Editing a Minibinder Against a Bacterial Nucleotidyl Transferase Domain Protein

The target was a bacterial polymerase nucleotidyl transferase domain-containing protein.

Target sequence: MSVRVGFTKFRQQMLEQELKGIEDMLPNLGVEQVILTGDMVSGDYSPDSRIDLIVVHKTDLCFGRRADFFSWHLDSIVAVDTQVYTPEEFETCRESLPALKMACETGRVIFNA

Starting binder sequence: QRRKILKILFKFLKKIYLFLRKIFKELIRRLRETGGSPSEVRRLRRIAKKILQVLDYMMDSVGSEGVDDDEFFEIA

Folding the sequences together gives this model.
Amino acid sequence: MSVRVGFTKFRQQMLEQELKGIEDMLPNLGVEQVILTGDMVSGDYSPDSRIDLIVVHKTDLCFGRRADFFSWHLDSIVAVDTQVYTPEEFETCRESLPALKMACETGRVIFNA
Amino acid sequence: QRRKILKILFKFLKKIYLFLRKIFKELIRRLRETGGSPSEVRRLRRIAKKILQVLDYMMDSVGSEGVDDDEFFEIA
């Protein structure tokens, strides 16, 4: 009686389809750069895998308010996490903030303006 | 045998998933275009996510026996 616990490749395929849809929208959002990070880049998928994005975007909004714009405009019904940095923050903090350092070292740039 | 039936069921669940995903995306798009509030869109998106998550769990359960070994990722 062998019971496998896990998930199907279909989950990975659906994350990839959602990402493709997001990529198609990015030119219309006025962002400077988007970097894919996390499980979709490393390939270490789990049932909890999400689409993890670092977004470089000019904005006057404080850090905690920036993600709302993108969750409204990204047409996704899968879990999508965005962390939004201004160009100045991205350049200044790319060596000191772990998320930005990881994105620069291992991330995949999926959009450049 | 049981595995053959589960393969058919998995393919059926996949078709249902893809159909519902298309429908929810269209409904959300129309809600935004007709002046739906951010909270209304967020609520509909949340409902869609929950429904599709149920299908994900069903497909994982069925797929544990109903898909080929290279299409199932075991959790250690």

All structures and binding effects described here were computed, and none was measured.

1. K25H was predicted to leave the binder holding the target far less tightly. Lys25, in the binder's first helix, had formed a salt bridge with target Glu18 and a hydrogen bond to the backbone of target Asp75. With histidine, no reliable binding arrangement emerged. This shorter, mostly uncharged side chain probably could not replace lysine's long reach and positive tip. The starting design remained the parent sequence, the best design so far and the basis for further edits.

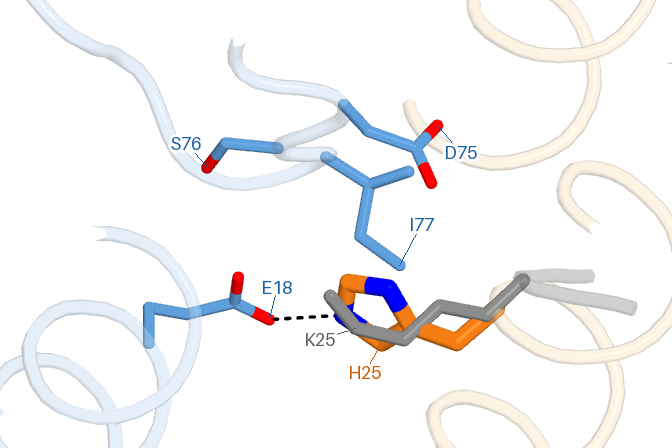
K25H is shown near target Glu18, Asp75, Ser76 and Ile77, with the old side chain gray, the new one orange and target residues blue. In every panel, a dashed line is a polar contact in that particular model; some don't hold up in repeat predictions, and the text doesn't count them.

2. According to the prediction, K14E, Y57W and I75G together made the binder much worse at holding the target. Binder Lys14 had rested against target Phe10, while Tyr57 only grazed target Arg11. Ile75, in the third helix, had made a backbone hydrogen bond with target Val5 and packed against Gly6, Phe7 and Pro47. The variant had no dependable placement and was dropped. Losing the isoleucine side chain may have mattered, but no edit was isolated.

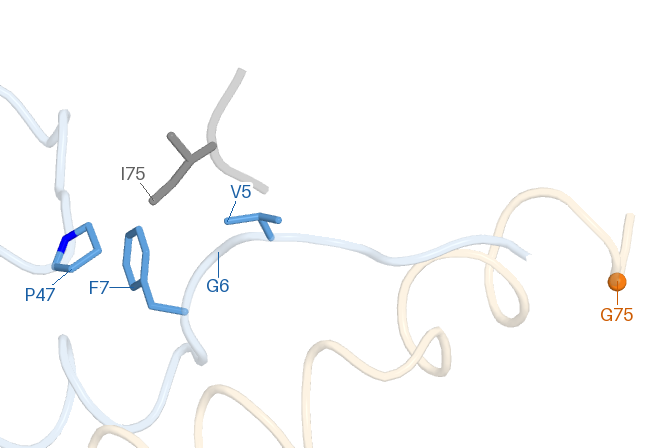
I75G is shown near target Val5, Gly6, Phe7 and Pro47, with the variant laid onto the earlier pose.

3. Predicted binding strength for the S64W, D69E and F73T variant was far lower than for the parent sequence. Binder Ser64, in a loop, had hydrogen-bonded to target Arg4, and Asp69 had formed a salt bridge with the same arginine. Binder Phe73 had lain against target Phe7 and Lys9. All three edits thus altered contacts with the target's N-terminal stretch, though their shares in the loss were unknown. No convincing complex formed, and the edits were discarded.

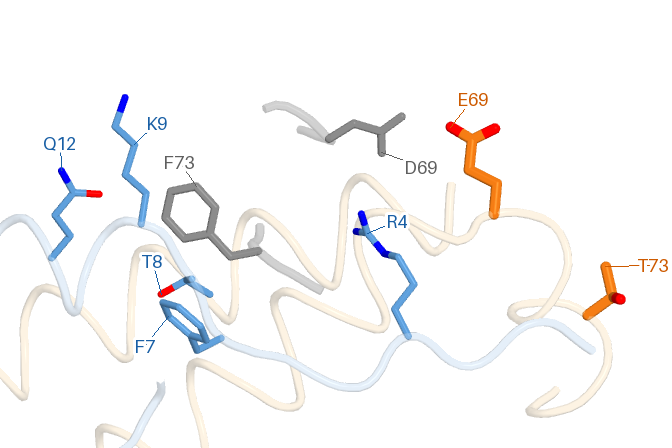
F73T and D69E are shown near target Arg4, Phe7, Thr8, Lys9 and Gln12, with the variant laid onto the earlier pose.

4. R45K probably left binding about as tight as before, as modelled. Arg45, in the binder's second helix, had hydrogen-bonded to the backbone of target Ser71 and Ser76 and touched Ile77. Lysine kept only the Ser71 bond, while binder Asp60 gained contact with target Gly6. A long, positive side chain seemed sufficient here, but with no gain, arginine stayed.

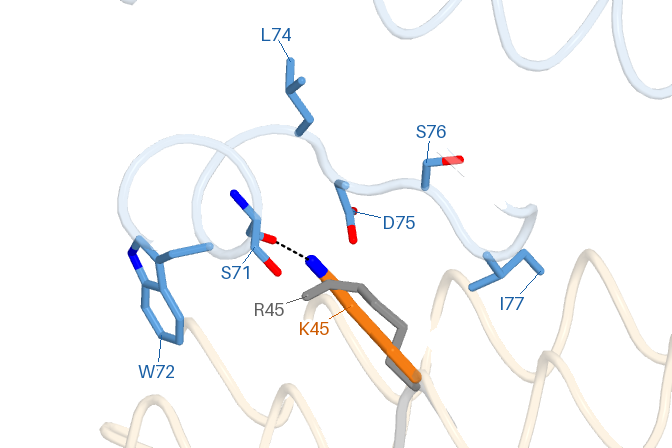
R45K is shown near target Ser71, Trp72, Asp75, Ser76 and Ile77.

5. The prediction for V41Y was a much weaker hold on the target. Val41, in the binder's second helix, had packed against target Trp72, and with tyrosine the binder could not be placed reliably. The large ring probably needed more room than this spot offered, so valine was retained.

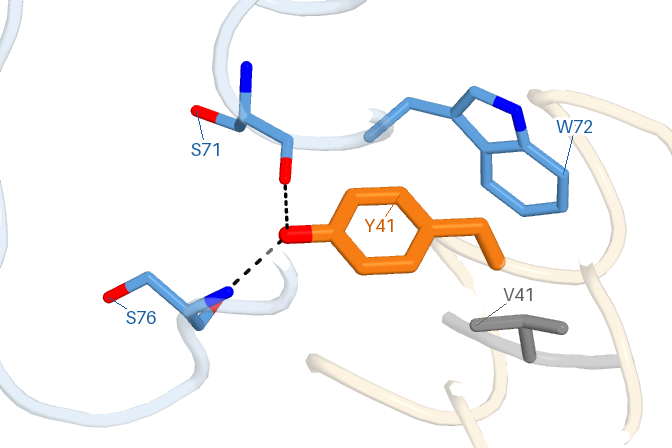
V41Y is shown near target Ser71, Trp72 and Ser76.

6. Computed binding for the F72N variant fell far below that of the parent sequence. Phe72, in the binder's third helix, had covered the target from Arg4 through Thr8, whereas asparagine made no lasting contact. The binder shifted, and its Asp60 lost bonds to target Thr8 and Arg11, although its Asp56 gained a salt bridge with Arg11. A small polar amide apparently could not replace a broad nonpolar ring, and the edit was rejected.

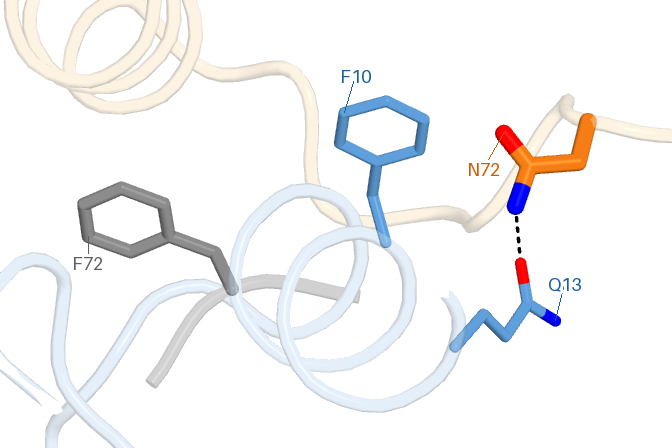
F72N is shown near target Phe10 and Gln13, with the old binder laid onto the new pose.

7. K14A, I28L and D56A were together expected to leave the binder gripping the target more tightly. In the first helix, Ala14 still touched target Phe10, and Leu28, like the isoleucine before it, only brushed target Asp75 and Ile77. In the second, Ala56 lay against target Pro47, whereas Asp56 had touched Arg11. The binder shifted so that its own Phe10 moved from target Thr8 to Gly6 and Phe7, and its Ala48 reached target Ile77. Binder Arg32 left target Trp72, and binder Asp60 lost its hydrogen bond to target Thr8. Trimming two charged side chains may have eased nonpolar packing, though no single edit could be credited. This variant became the parent sequence.

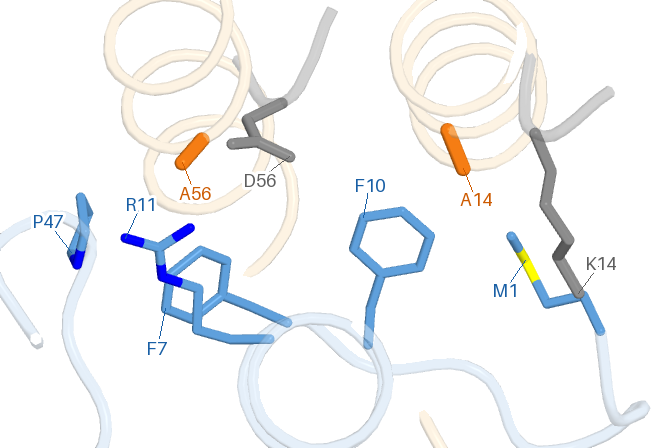
D56A and K14A are shown near target Met1, Phe7, Phe10, Arg11 and Pro47.

8. According to the prediction, Y17D, P38L and A76M made the binder worse at holding the target. Tyr17, in the first helix, had covered target Phe10 and Met14, but aspartate reached only Phe10. Leu38 kept the proline's contact with target Trp72, and the terminal Met76 added contacts with target Phe10 and Gln13. Placing a charge on a nonpolar patch may have outweighed those additions, although the edits were not separated. None was kept.

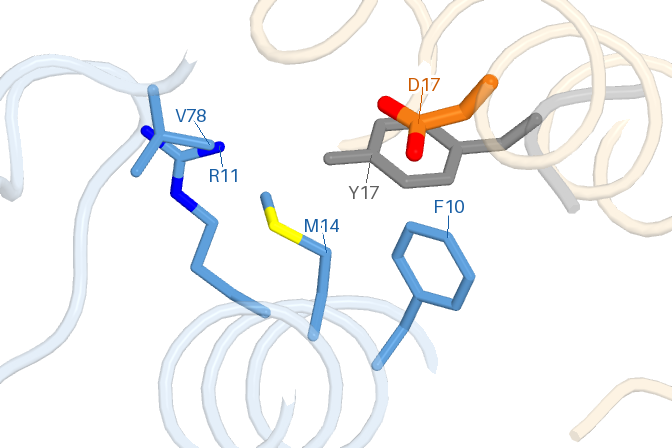
Y17D is shown near target Phe10, Arg11, Met14 and Val78.

9. Binding strength for the E71G variant seemed level with the parent sequence in the computation. By this stage Glu71, in the binder's third helix, had no persistent contact with the target, and glycine had none either. The side chain appeared dispensable, but the parent sequence stood.

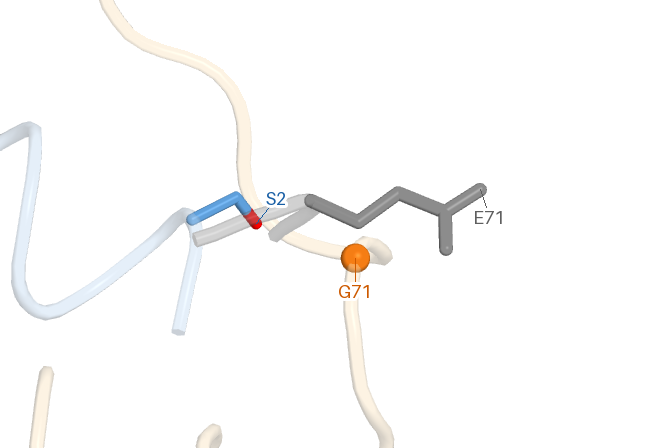
E71G is shown near target Ser2.

10. Y17V was predicted to loosen binding greatly. Without binder Tyr17 across target Phe10 and Met14, no trustworthy arrangement was found. Valine is nonpolar but short, and like aspartate it lacks a ring, which suggested that this patch favored a broad aromatic surface. The contacts did not explain why the aspartate-containing variant had fared less badly. Tyrosine stayed.

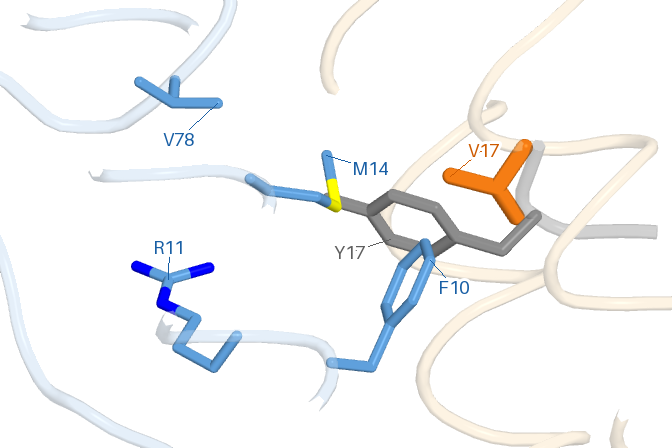
Y17V is shown near target Phe10, Arg11, Met14 and Val78.

11. As modelled, F73Y made the binder no better or worse at holding the target. Binder Phe73 had by now been touching only target Gly6, and tyrosine merely grazed Lys9. The position seemed too peripheral for an added hydroxyl to matter, and the edit was not adopted.

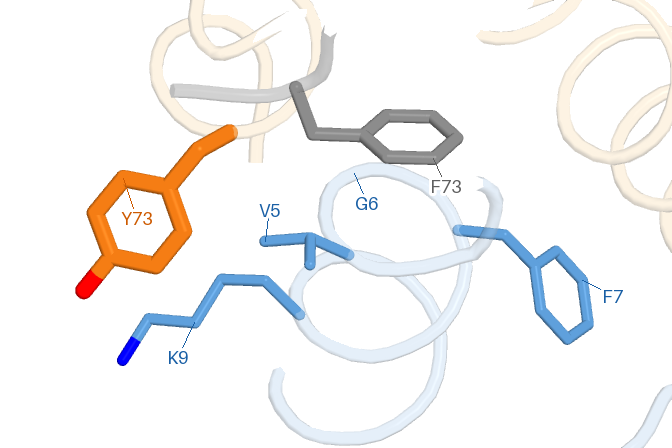
F73Y is shown near target Val5, Gly6, Phe7 and Lys9.

12. Predicted binding strength for the D60H variant was higher than for the parent sequence. Asp60, in the binder's second helix, no longer had its original salt bridge with target Arg11 and instead lay against target Phe7 and Pro47. Histidine kept both neighbors, and binder Phe72 gained contact with target Phe10. A largely neutral ring probably suited this nonpolar surface better than an unpaired negative charge. The variant became the new parent sequence.

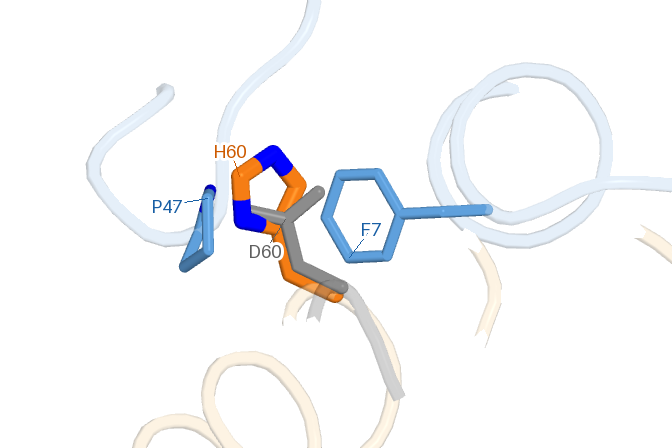
D60H is shown near target Phe7 and Pro47.

13. R21M, K25V and A56Q were expected to leave the binder holding on far less tightly. Binder Arg21 and Lys25 had both formed salt bridges with target Glu18, and Arg21 had also hydrogen-bonded to Gln17. The variant sat in a different orientation, with Met21 on target Phe10 and Val25 on Phe10 and Met14. Gln56 exchanged alanine's contact with target Pro47 for hydrogen bonds to Arg11 and Asp48. Losing both positive charges plausibly unseated the first helix, though Gln56 may have contributed. The edits were discarded.

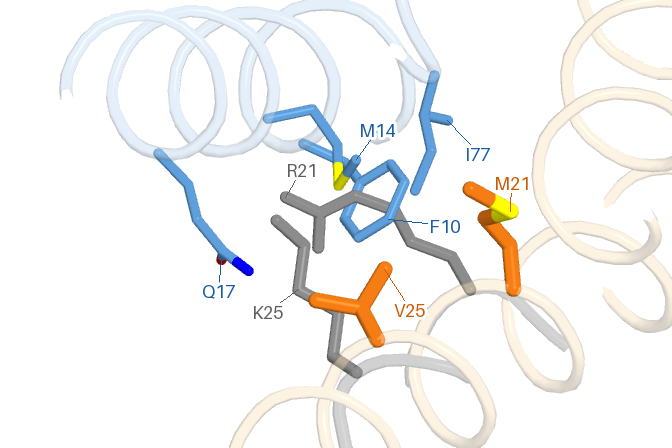
R21M and K25V are shown near target Phe10, Met14, Gln17 and Ile77, with the old binder laid onto the new pose.

14. According to the prediction, E71G, F73Y and I75L left the binder's hold essentially unchanged. None of these third-helix positions had a stable target contact in the parent sequence. Gly71 now brushed target Arg4 and Val5, Tyr73 brushed Ser2 and Val3, and Leu75 packed against Phe10. These additions seemed to count for little and were not carried forward.

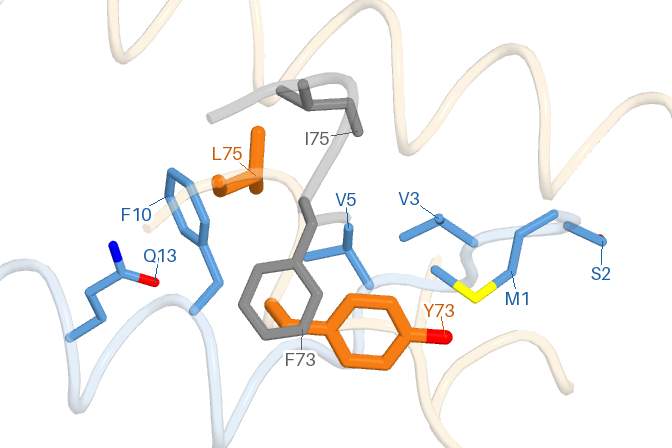
F73Y and I75L are shown near target Ser2, Val3, Val5, Phe10 and Gln13.

15. Computed binding for the M59F, G63A and V67I variant was far weaker than for the parent sequence. Met59, in the second helix, had touched target Phe10, and phenylalanine reached Val5 and Phe7 as well. Neither Ala63 nor Ile67, in the following loop, held a target contact. The binder shifted, and its Phe10 lost target Phe7 while its Gln53 lost a hydrogen bond to the backbone of target Pro47. Either the rigid ring or a less flexible loop could have displaced it, and the variant was rejected.

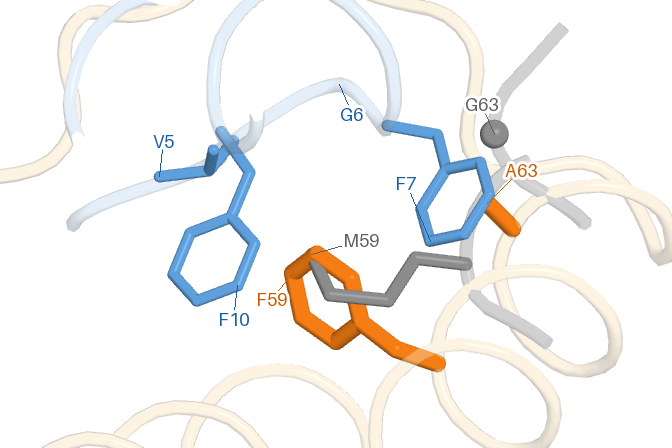
M59F and G63A are shown near target Val5, Gly6, Phe7 and Phe10.

16. F10Y, H60F and E65W were predicted to leave the binder attached less tightly. Binder Phe10 had packed against target Gly6 and Phe7, whereas tyrosine touched Val5 and hydrogen-bonded to the backbone of Val5 and Phe7. Phe60 kept histidine's contacts with target Phe7 and Pro47, and Trp65 lost glutamate's faint contact with target Arg4. These contacts did not clearly account for the decline, and the parent sequence was retained.

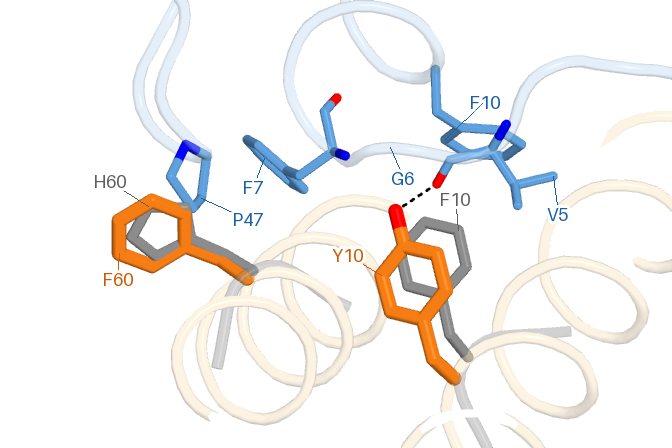
F10Y and H60F are shown near target Val5, Gly6, Phe7, Phe10 and Pro47.

17. In the prediction, Q53R made the binder neither better nor worse at holding the target. Gln53, in the second helix, had hydrogen-bonded to target Asp48 and the backbone of Pro47. Arginine replaced these bonds with a salt bridge to Asp48, and binder Tyr17 gained a hydrogen bond to target Arg11. The exchange appeared roughly even, so glutamine stayed.

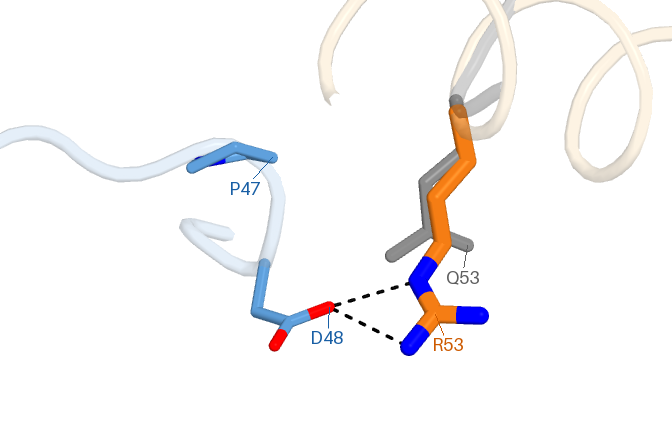
Q53R is shown near target Pro47 and Asp48.

18. Modelled binding strength for the K49Q, Y57R and V67G variant was level with the parent sequence. Binder Gln49 kept lysine's packing against target Ile77 and Val78, lost Ala79 and added a hydrogen bond to the backbone of Ser76. Arg57 still touched target Pro47 and replaced tyrosine's hydrogen bond to Asp48 with a salt bridge. Gly67 gave up only faint contacts. Each substantial role seemed to have found a substitute, but the edits brought no gain and were left out.

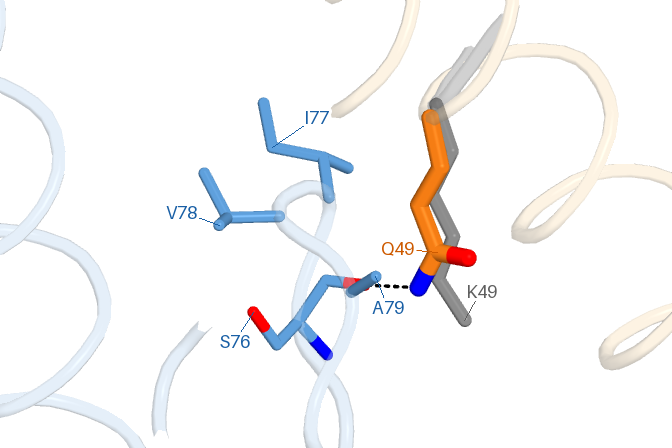
K49Q is shown near target Ser76, Ile77, Val78 and Ala79.

19. R21L, Y57Q and E65G were expected to leave the binder holding the target much less tightly. Leu21 packed against target Met14 and Ile77 but lacked arginine's bonds to Gln17 and Glu18. Gln57 lost tyrosine's contacts with target Pro47 and Asp48, and Gly65 touched nothing consistently. The binder shifted, pulling its Lys49, Leu52 and Gln53 away from target Val78, Ile77 and Pro47, respectively. Weakened anchoring on two helices was a plausible cause, though the edits were not separated. The variant was dropped.

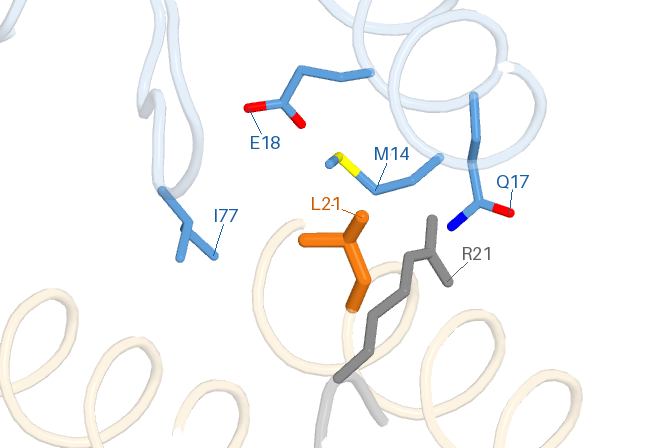
R21L is shown near target Met14, Gln17, Glu18 and Ile77.

The best design carried K14A, I28L, D56A and D60H, and was predicted to bind far better than the starting design, with a confidently modelled interface.

Final binder sequence: QRRKILKILFKFLAKIYLFLRKIFKELLRRLRETGGSPSEVRRLRRIAKKILQVLAYMMHSVGSEGVDDDEFFEIA

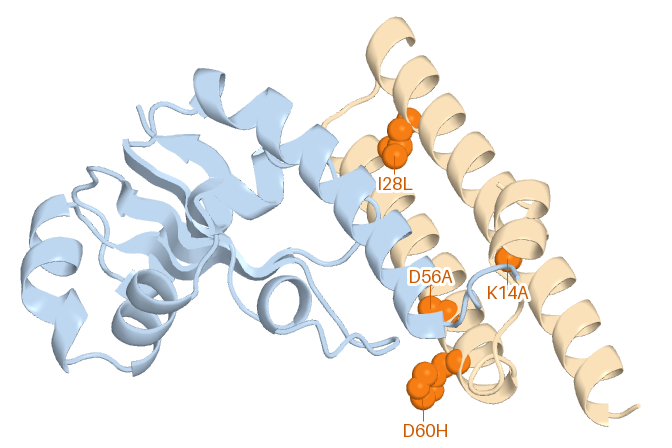
The whole final complex is shown with the target pale blue, the binder pale orange and the side chains that differ from the start as orange spheres.

The predictions favored nonpolar cover for target Phe10 and Met14, supplied by binder Tyr17, Leu18 and Met59, with Ala14 and Phe72 also touching Phe10. Aromatic rings were preferred at binder positions 17 and 72. Around target Phe7 and Pro47, the predictions favored largely uncharged groups, namely binder Phe10, Ala56 and His60, although only histidine's benefit was isolated. Binder Ala48, Lys49 and Leu52 packed around target Ile77.

The target's acidic residues were best met by long positive side chains or hydrogen-bond donors. Binder Arg21 and Lys25 paired with Glu18, Arg32 and Arg45 with Asp75, and Gln53 and Tyr57 with Asp48. Lysine at 45 and arginine at 53 or 57 were tolerated, as were several edits at 71, 73 and 75 once those positions had little contact with the target.

The predictions disfavored removing the positive charges facing target Glu18, shrinking the rings at binder positions 17 and 72, putting a bulky ring at 41 beside target Trp72, and leaving an unpaired acid at 60. Added contacts offered little when they came with the loss of these features or displaced the binder from its other anchors.